User: The target is a thioredoxin family protein from Leptospira meyeri.

Target sequence: MGIAKDSNRKLIVVFGADWCPDCRALDGIFREPELKALLKENFILFKVDVGRFDKNLSLNEKLGDPIHNGIPALVVIEPTGKILTSTKGGEFSNASKMTKEQVLEYLYRL

Starting antibody Fv, with the heavy chain (HC) and light chain (LC) each numbered sequentially: VH: QVQLVQSGAEVKKPGSSVKVSCKASGGTFSNYDYSWVRQAPGQGLEWMGGIDLREDKTNYAQKFQGRVTITADESTSTAYMELSSLRSEDTAVYYCARSDEDYSYPFLLAIWGQGTMVTVSS VL: DIQMTQSPSTLSASVGDRVTITCRASQSIYNLLAWYQQKPGKAPKLLIYKVSNLQSGVPSRFSGSGSGTEFTLTISSLQPDDFATYYCQQFGIKPYTFGGGTKVEIK

Computed backbone of the complex, before any changes:
């Protein structure tokens, strides 16, 4: 939150876990050159570990239960602290089946 | 490709204990969750508990707490389930199961043992 | 413990029928639901994980849907090999409880 205010960039909070294949797939896409550049220029990325759905659940609840339909889940927060969007519908829960272009399209809409 | 091979059928008297083995063969043993699931004759599946070998932690269903002990021996690639104070209603097939080798999800019961029949009768 | 309520307990169907089996959780289990098939004398076989993902080798006539607390397994055109008992299981919140099962029988 404070870091996003300092840079006037939107915050992307990513809920996930290290054991999660779809979370690793999304991380891989985020590391591709075009996405890495876009993310670095326009966003602050913050990862929240949910463990086996037994960690950081109070933060998940506070942010509107973005993990409701699975992980990885993203919440995008404006510099003001207002939630812009959430992937509560499970939009990224099968990220291992998503393309770089699909993730780019999502990020461009923010 | 891992196979889970269980110990043979057992006949036990009420009040005794049984220890069922589950050997991982033809693949890796470490870094997986191993679960024990039982099925009484004509009945459904019942998760008893499991062991997380990555974190060396066990968890038991409340119904079996105090009677079940789940262990593993890395050197023999074998998981064990011991059920004590046996009663006639413990007559069931006991399965071990674990996740797929491809790490789809560590909690999934993708690979199953053949089952071990335990009969408790006086 | 999370209670998994499966319905119907038994259903009679003919080859070619569309079959739907329902599973309800007593609280949200996110998308951490699996479906298993079991034939007499055999170990259960994983069919679907994470609600809708088919396990390798599972025919495409099987599908799953749902979220939160309500989930379904659908067989679009029942085949002779599909007469079996089906179980749902939540695998997110310990203990990993099963539904009571649905036996699919030949009409």
């Amino acid at each position: 939150m404070g870091i996003a205010k300092d840079s006037n960039r939107k915050l992307i909070v990513v809920f996930g876990a290290d054991w999660c294949p779809d979370c690793r797939a999304l991380d891989g896409i985020f590391r591709e050159p075009e996405l890495k550049a876009l993310l670095k220029e326009n966003f602050i990325l913050f990862k929240v570990d949910v463990g086996r759905f037994d960690k950081n659940l109070s933060l998940n609840e506070k942010l509107g239960d973005p993990i409701h339909n699975g992980i990885p889940a993203l919440v995008v927060i404006e510099p003001t602290g207002k939630i812009l969007t959430s992937t509560k519908g499970g939009e990224f829960s099968n990220a291992s089946k998503m393309t770089k272009e699909q993730v780019l399209e999502y990020l461009y809409r923010l | 490709q891992v196979q889970l091979v269980q110990s043979g059928a057992e006949v036990k008297k009420p009040g005794s204990s049984v220890k069922v083995s589950c050997k991982a063969s033809g693949g890796t043993f470490s870094n997986y969750d191993y679960s024990w699931v039982r099925q009484a004759p004509g009945q459904g599946l019942e998760w008893m508990g499991g062991i997380d070998l990555r974190e060396d932690k066990t968890n038991y269903a409340q119904k079996f707490q105090g009677r079940v002990t789940i262990t593993a021996d890395e050197s023999t690639s074998t998981a064990y389930m011991e059920l004590s104070s046996l009663r006639s209603e413990d007559t069931a097939v006991y399965y071990c199961a674990r996740s797929d080798e491809d790490y789809s999800y560590p909690f999934l019961l993708a690979i199953w043992g053949q089952g071990t029949m335990v009969t408790v009768s006086s | 413990d999370i209670q998994m309520t499966q319905s119907p307990s038994t259903l009679s169907a003919s080859v070619g029928d569309r079959v739907t089996i329902t599973c309800r959780a007593s609280q949200s289990i996110y998308n951490l639901l699996a479906w298993y098939q079991q034939k007499p004398g055999k170990a259960p076989k994983l069919l679907i994980y994470k609600v809708s993902n088919l396990q390798s080798g599972v025919p495409s006539r099987f599908s799953g849907s749902g979220s939160g607390t309500e989930f379904t397994l659908t067989i679009s055109s029942l085949q002779p090999d599909d007469f079996a008992t089906y179980y749902c299981q939540q695998f997110g919140i310990k203990p990993y409880t099963f539904g009571g099962g649905t036996k699919v029988e030949i009409k």

Model: All structures and binding effects discussed here are inferred by computation, not observed in experiments.

User: LC S28, in CDR-L1, has no stable contact with the target. Where does the S28R mutant land relative to the starting design?

Model: Far above it in predicted binding, so it becomes the parent. The arginine forms salt bridges with target E61 and D65 and hydrogen-bonds to H68. The backbones of HC P106, LC F91 and LC G92 also gain hydrogen bonds to target R52. Reaching the acidic patch probably helps, though the gain may be spread across the interface.

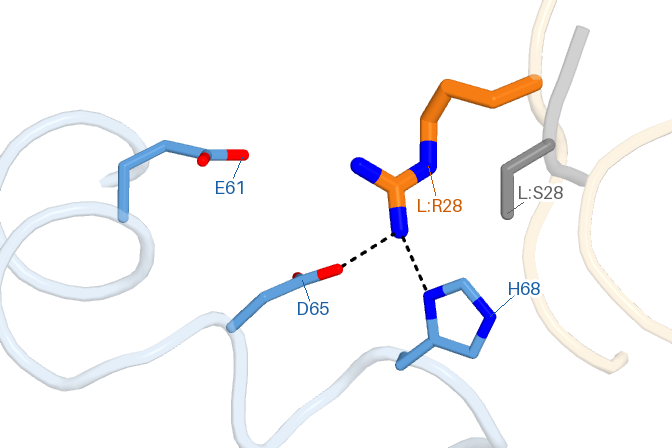
LC S28R near target E61, D65 and H68, with the old side chain gray, the new one orange and target residues blue. Only one of the repeated predictions is pictured each time, with dashes for its possible hydrogen bonds; only those that persist from model to model count as bonds in the text.

User: LC Y30 rests against target F53, I67 and H68, and the backbone of LC G92 bonds to target R52. Should Y30N with G92F go into affinity maturation?

Model: No; the pair is predicted to undermine binding severely. The mutant has no reliable pose, so its contacts cannot be read, and neither mutation can be singled out.

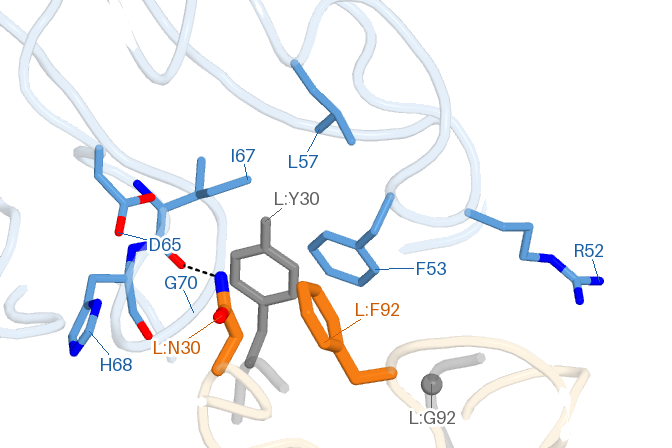
LC Y30N and G92F with target R52, F53, I67 and H68.

User: LC N31 lies against target N69 and G70 and hydrogen-bonds to the N69 backbone. How does N31G affect the favourability of binding?

Model: It goes up in the predictions, and N31G joins the parent. Glycine only grazes the target, but LC Y30 gains a backbone-to-backbone hydrogen bond with target G70, and the LC G68 backbone bonds to target N69. LC R28 now packs against target H68 instead of bonding to it, and the bonds from HC P106 and LC G92 to target R52 disappear. Removing the side chain seems to let CDR-L1 settle closer.

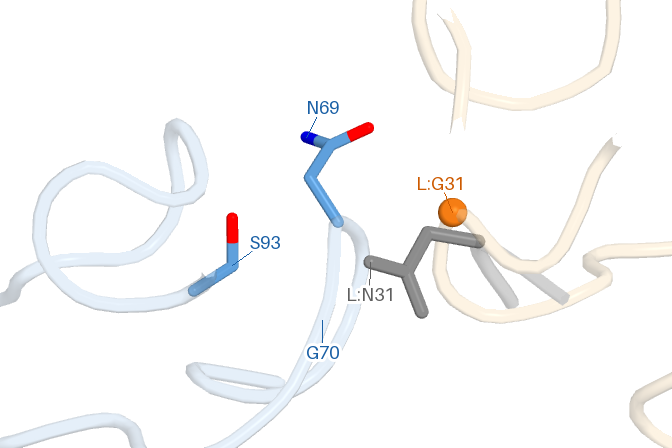
LC N31G beside target N69, G70 and S93.

User: HC D52, in CDR-H2, forms a salt bridge with target R52. Would D52Q help or hurt?

Model: It is predicted to hurt. Glutamine merely lies against the arginine. HC D33 picks up a salt bridge to target R52, but that apparently does not make up for the lost charge.

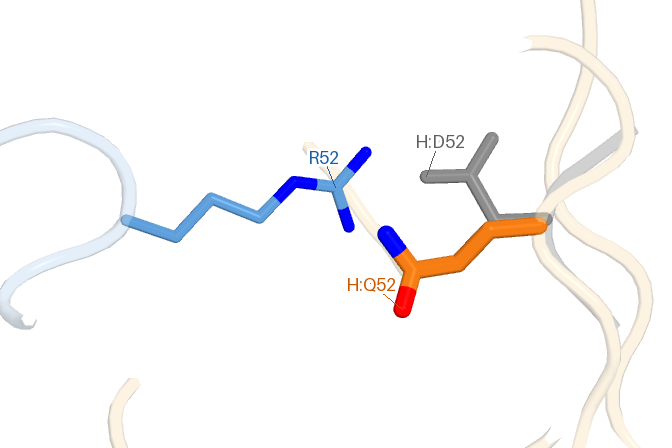
HC D52Q beside target R52, with the old binder laid onto the new pose.

User: HC Y103, in CDR-H3, packs against target D22 and hydrogen-bonds to it. Could Y103K cost the binder some grip?

Model: No, the modelled grip stays about as before, and the parent is kept. Lysine only brushes target P21 and forms no salt bridge with D22. The tyrosine's contacts therefore look dispensable.

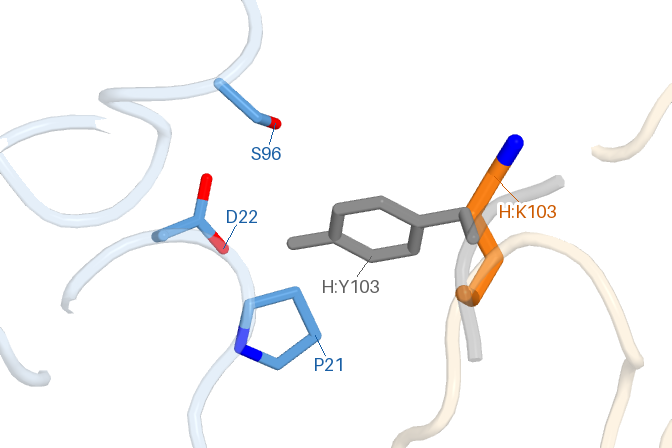
HC Y103K near target P21, D22 and S96.

User: LC Y30 now combines its packing on target F53, I67 and H68 with the backbone bond to G70. Does Y30N alone bind more tightly than the parent?

Model: No, it is predicted to bind far less tightly. Asparagine keeps the F53 contact and the G70 bond, and adds a hydrogen bond to the I67 backbone, but no longer packs against I67 or H68. A small polar group seems a poor substitute for a broad ring here. This mutation could also explain much of the earlier loss with G92F.

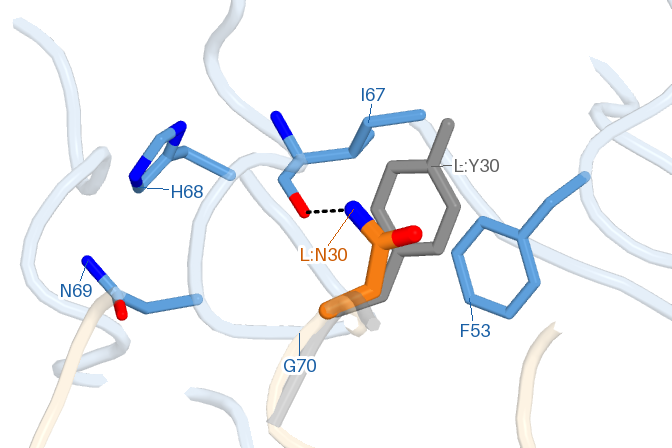
LC Y30N among target F53, I67, H68 and G70.

User: HC Y105 sits against target W19 and P21, and LC Y30 against target F53, I67 and H68. Where does a mutant with HC Y105F and LC Y30F land?

Model: Below the parent in predicted binding. Both phenylalanines keep those contacts, and HC D33 gains a salt bridge with target R52, while LC R28 stops packing on target H68. One or both hydroxyls may matter, but the contacts do not show which or why.

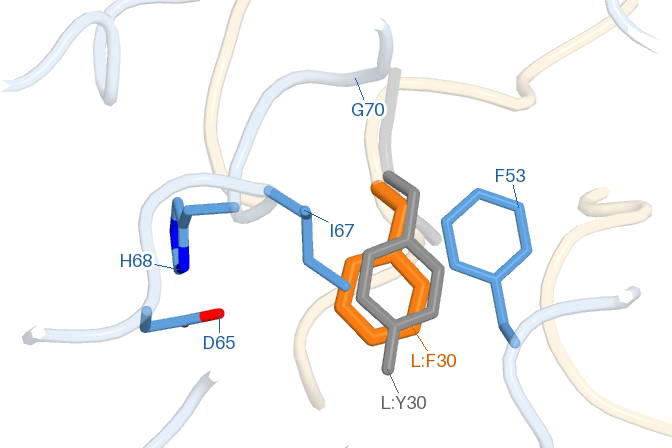
LC Y30F with target F53, I67, H68 and G70.

User: HC S104 just grazes target P21, while LC R28 pairs with target E61 and D65 and leans on H68. Should HC S104I with LC R28S go into maturation?

Model: It is optional; predicted binding is about the same, and the parent stays. Isoleucine lightly touches target W19 and P21, while serine loses the salt bridges and only skims H68. Either isoleucine offsets that loss, which its faint contacts hardly explain, or arginine matters less once LC G31 is present.

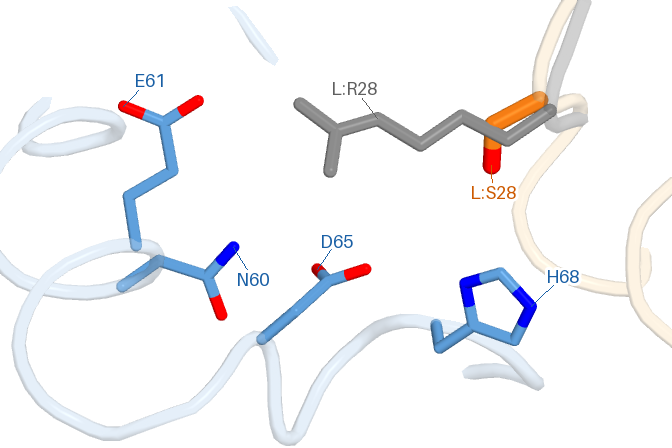
LC R28S near target E61, D65 and H68.

User: Starting from those same parent contacts, how does HC S104I with LC R28H affect the favourability of binding?

Model: It goes down in the predictions. Isoleucine makes the same light contacts, and histidine packs and hydrogen-bonds with target H68 but forms no salt bridges. Only LC position 28 differs from the previous mutant, so histidine seems to suit it less than serine does, despite touching more. The contacts leave that unexplained.

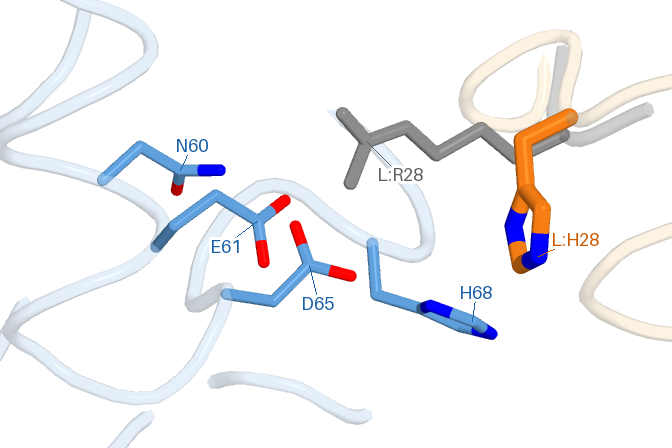
LC R28H near target E61, D65 and H68.

User: Would LC Y30I, replacing the ring that covers target F53, I67 and H68, help or hurt?

Model: It hurts badly in the predictions. No trustworthy pose emerges, so there are no new contacts to describe. Hydrophobicity alone appears insufficient, perhaps because a branched side chain cannot span the surface that a flat ring covers.

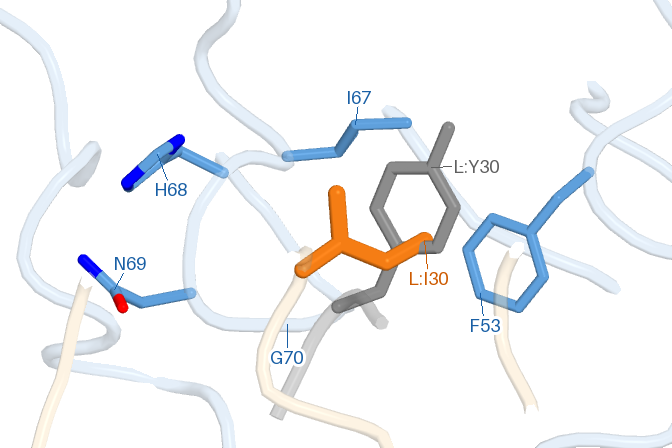
LC Y30I with target F53, I67, H68 and G70.

User: LC L32 packs against target F53. Could L32I cost some grip?

Model: Yes, the modelled grip loosens. Isoleucine still touches F53, so the contacts offer no explanation. Branching next to the backbone may fit this part of CDR-L1 less well.

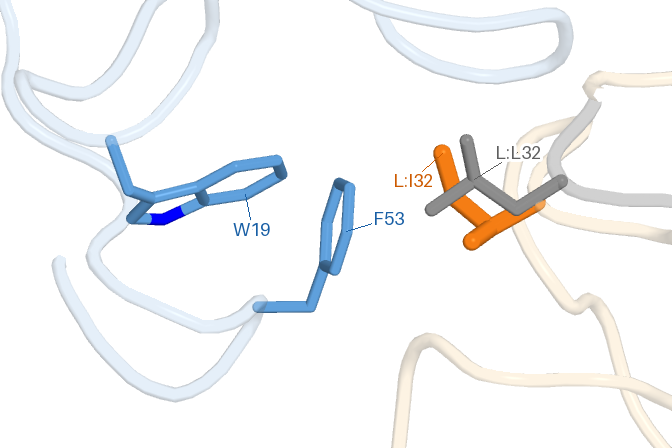
LC L32I near target W19 and F53.

User: HC S104 has only its faint contact with target P21, and LC Y30 lies across target F53, I67 and H68. Does HC S104A with LC Y30A bind more tightly?

Model: No, far less tightly, by prediction. HC A104 grazes P21 as serine did. LC A30 keeps the F53 contact and the G70 backbone bond but loses I67 and H68, while LC I93 gains contact with target F53. Given the other results at position 30, the missing ring is the likelier cause.

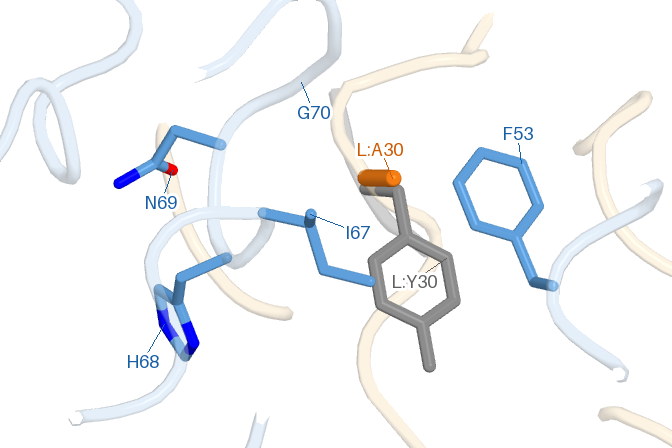
LC Y30A among target F53, I67, H68 and G70.

User: HC Y105 rests on target W19 and P21. Where does Y105S land relative to the parent?

Model: Far below it in predicted binding. Serine loses P21 and scarcely reaches W19, and LC K50 loses its hydrogen bond to target N94. The salt bridge from HC D33 to target R52 appears again without rescuing the mutant. The tryptophan and proline probably need a large ring against them, which a hydroxyl alone cannot replace.

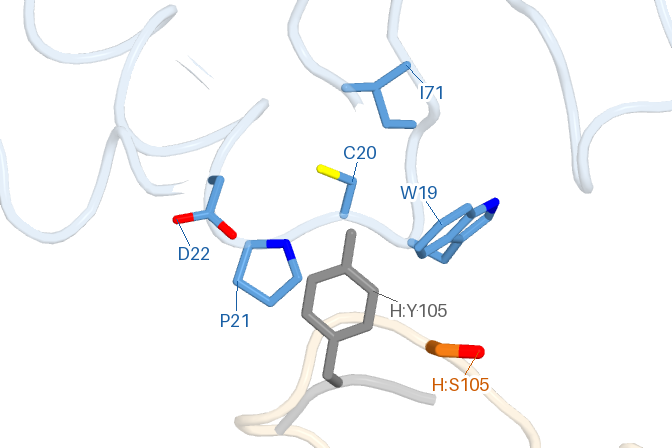
HC Y105S near target W19, P21 and D22.

User: HC Y103 contacts target D22, and LC G31 skims target H68, N69 and G70. Should HC Y103I with LC G31L go into maturation?

Model: No; together they are expected to weaken binding sharply. Isoleucine makes no lasting contact. Leucine packs against target N69, and LC Y30 loses its backbone bond to target G70. Since HC position 103 tolerates lysine, the likelier cause is leucine holding CDR-L1 away from the target, though the pair cannot prove it.

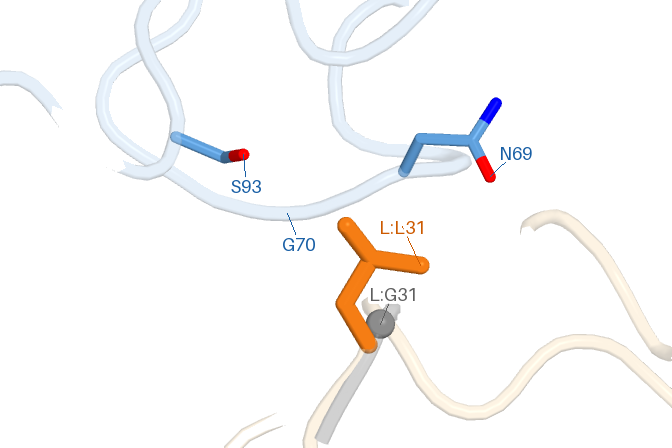
LC G31L beside target N69, G70 and S93.

User: HC S104 brushes target P21, and LC L32 sits against target F53. How does HC S104Y with LC L32Q affect the favourability of binding?

Model: It goes up in the predictions, and both mutations enter the parent. The tyrosine packs against target W19 and glutamine keeps the F53 contact, although LC K50 loses its bond to target N94. Added aromatic packing is a plausible reason, and glutamine, like leucine, avoids branching next to the backbone. Neither mutation is tested alone, so the credit is shared.

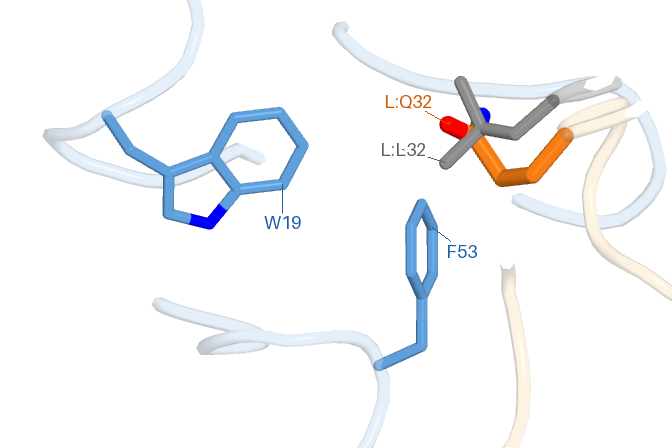
LC L32Q near target W19 and F53.

User: HC D33, in CDR-H1, has no stable target contact. LC R28 forms its salt bridges and packs against target D65 and H68. Would HC D33N with LC R28F help or hurt?

Model: The pair is predicted to hurt greatly. Asparagine also makes no stable contact, and phenylalanine keeps only the H68 packing. A nonpolar ring may suit the acidic patch poorly, but losing the HC D33 charge could contribute too.

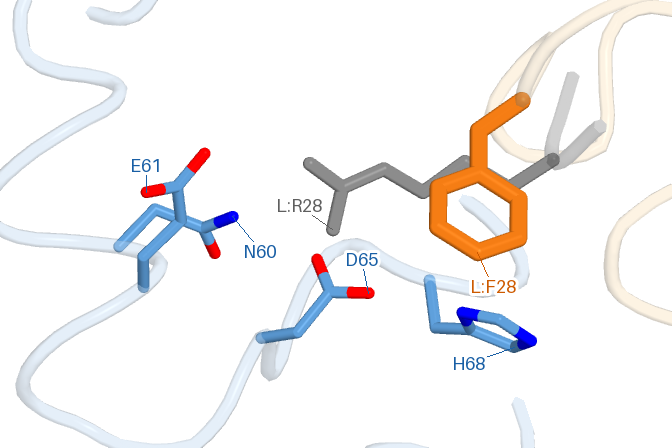
LC R28F near target E61, D65 and H68.

User: LC G92, in CDR-L3, lightly touches target R52 and F53. Could G92Y, combined with D33L at that non-contacting HC position, cost some grip?

Model: Yes, the modelled grip loosens greatly. Leucine makes no stable contact. Tyrosine packs on target F53 and bonds to its backbone, but HC P106 loses contact with target R52. The added bulk may crowd that region, or the HC D33 charge may matter indirectly; the pair cannot distinguish these.

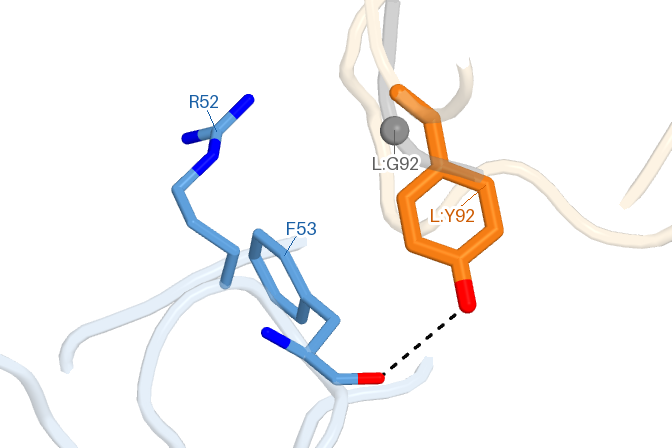
LC G92Y beside target R52 and F53.

User: Which design is best overall, and what does this target want from a binder?

Model: The best carries LC S28R, N31G and L32Q with HC S104Y. It has a confidently modelled interface and is predicted to bind far better than the start.

Final sequence: VH: QVQLVQSGAEVKKPGSSVKVSCKASGGTFSNYDYSWVRQAPGQGLEWMGGIDLREDKTNYAQKFQGRVTITADESTSTAYMELSSLRSEDTAVYYCARSDEDYYYPFLLAIWGQGTMVTVSS VL: DIQMTQSPSTLSASVGDRVTITCRASQRIYGQLAWYQQKPGKAPKLLIYKVSNLQSGVPSRFSGSGSGTEFTLTISSLQPDDFATYYCQQFGIKPYTFGGGTKVEIK

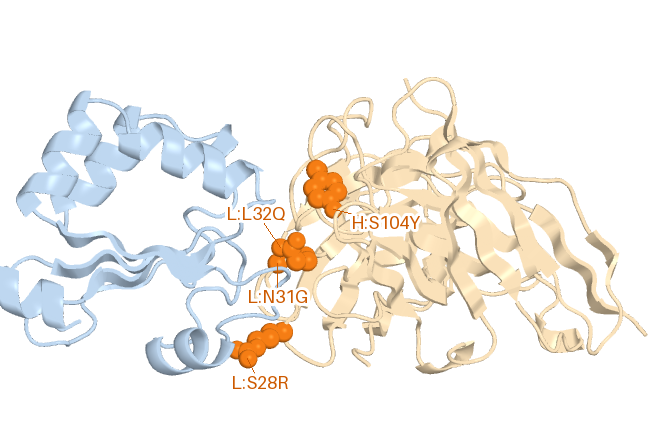
The whole final complex, with the target pale blue, the binder pale orange and side chains that differ from the start as orange spheres.

The predictions favor aromatic packing on two target surfaces. LC Y30 covers target F53, I67 and H68, with LC Q32 also against F53. In CDR-H3, HC Y104 meets target W19, HC Y105 packs on P21 and bonds to D22, and HC P106 touches W19 and R52. Tyrosine is the preferred residue at LC 30 and HC 105, whereas HC 103 accepts lysine.

They also favor glycine at LC 31, which seems to allow backbone bonds to target N69 and G70, and complementary charges around these surfaces. Arginine at LC 28 faces target E61 and D65, although serine is tolerated there alongside HC S104I. Aspartate is preferred over glutamine at HC 52, near target R52. In CDR-L2, whose residues go untested, LC K50 pairs with target D22 and LC N53 bonds to target N94 and K97.

The predictions argue against losing the ring at LC 30 or HC 105, and against isoleucine at LC 32. With less certainty, because the evidence comes from paired mutations, they disfavor bulk at LC 31 or LC 92, histidine or phenylalanine at LC 28, and removing the charge at HC 33.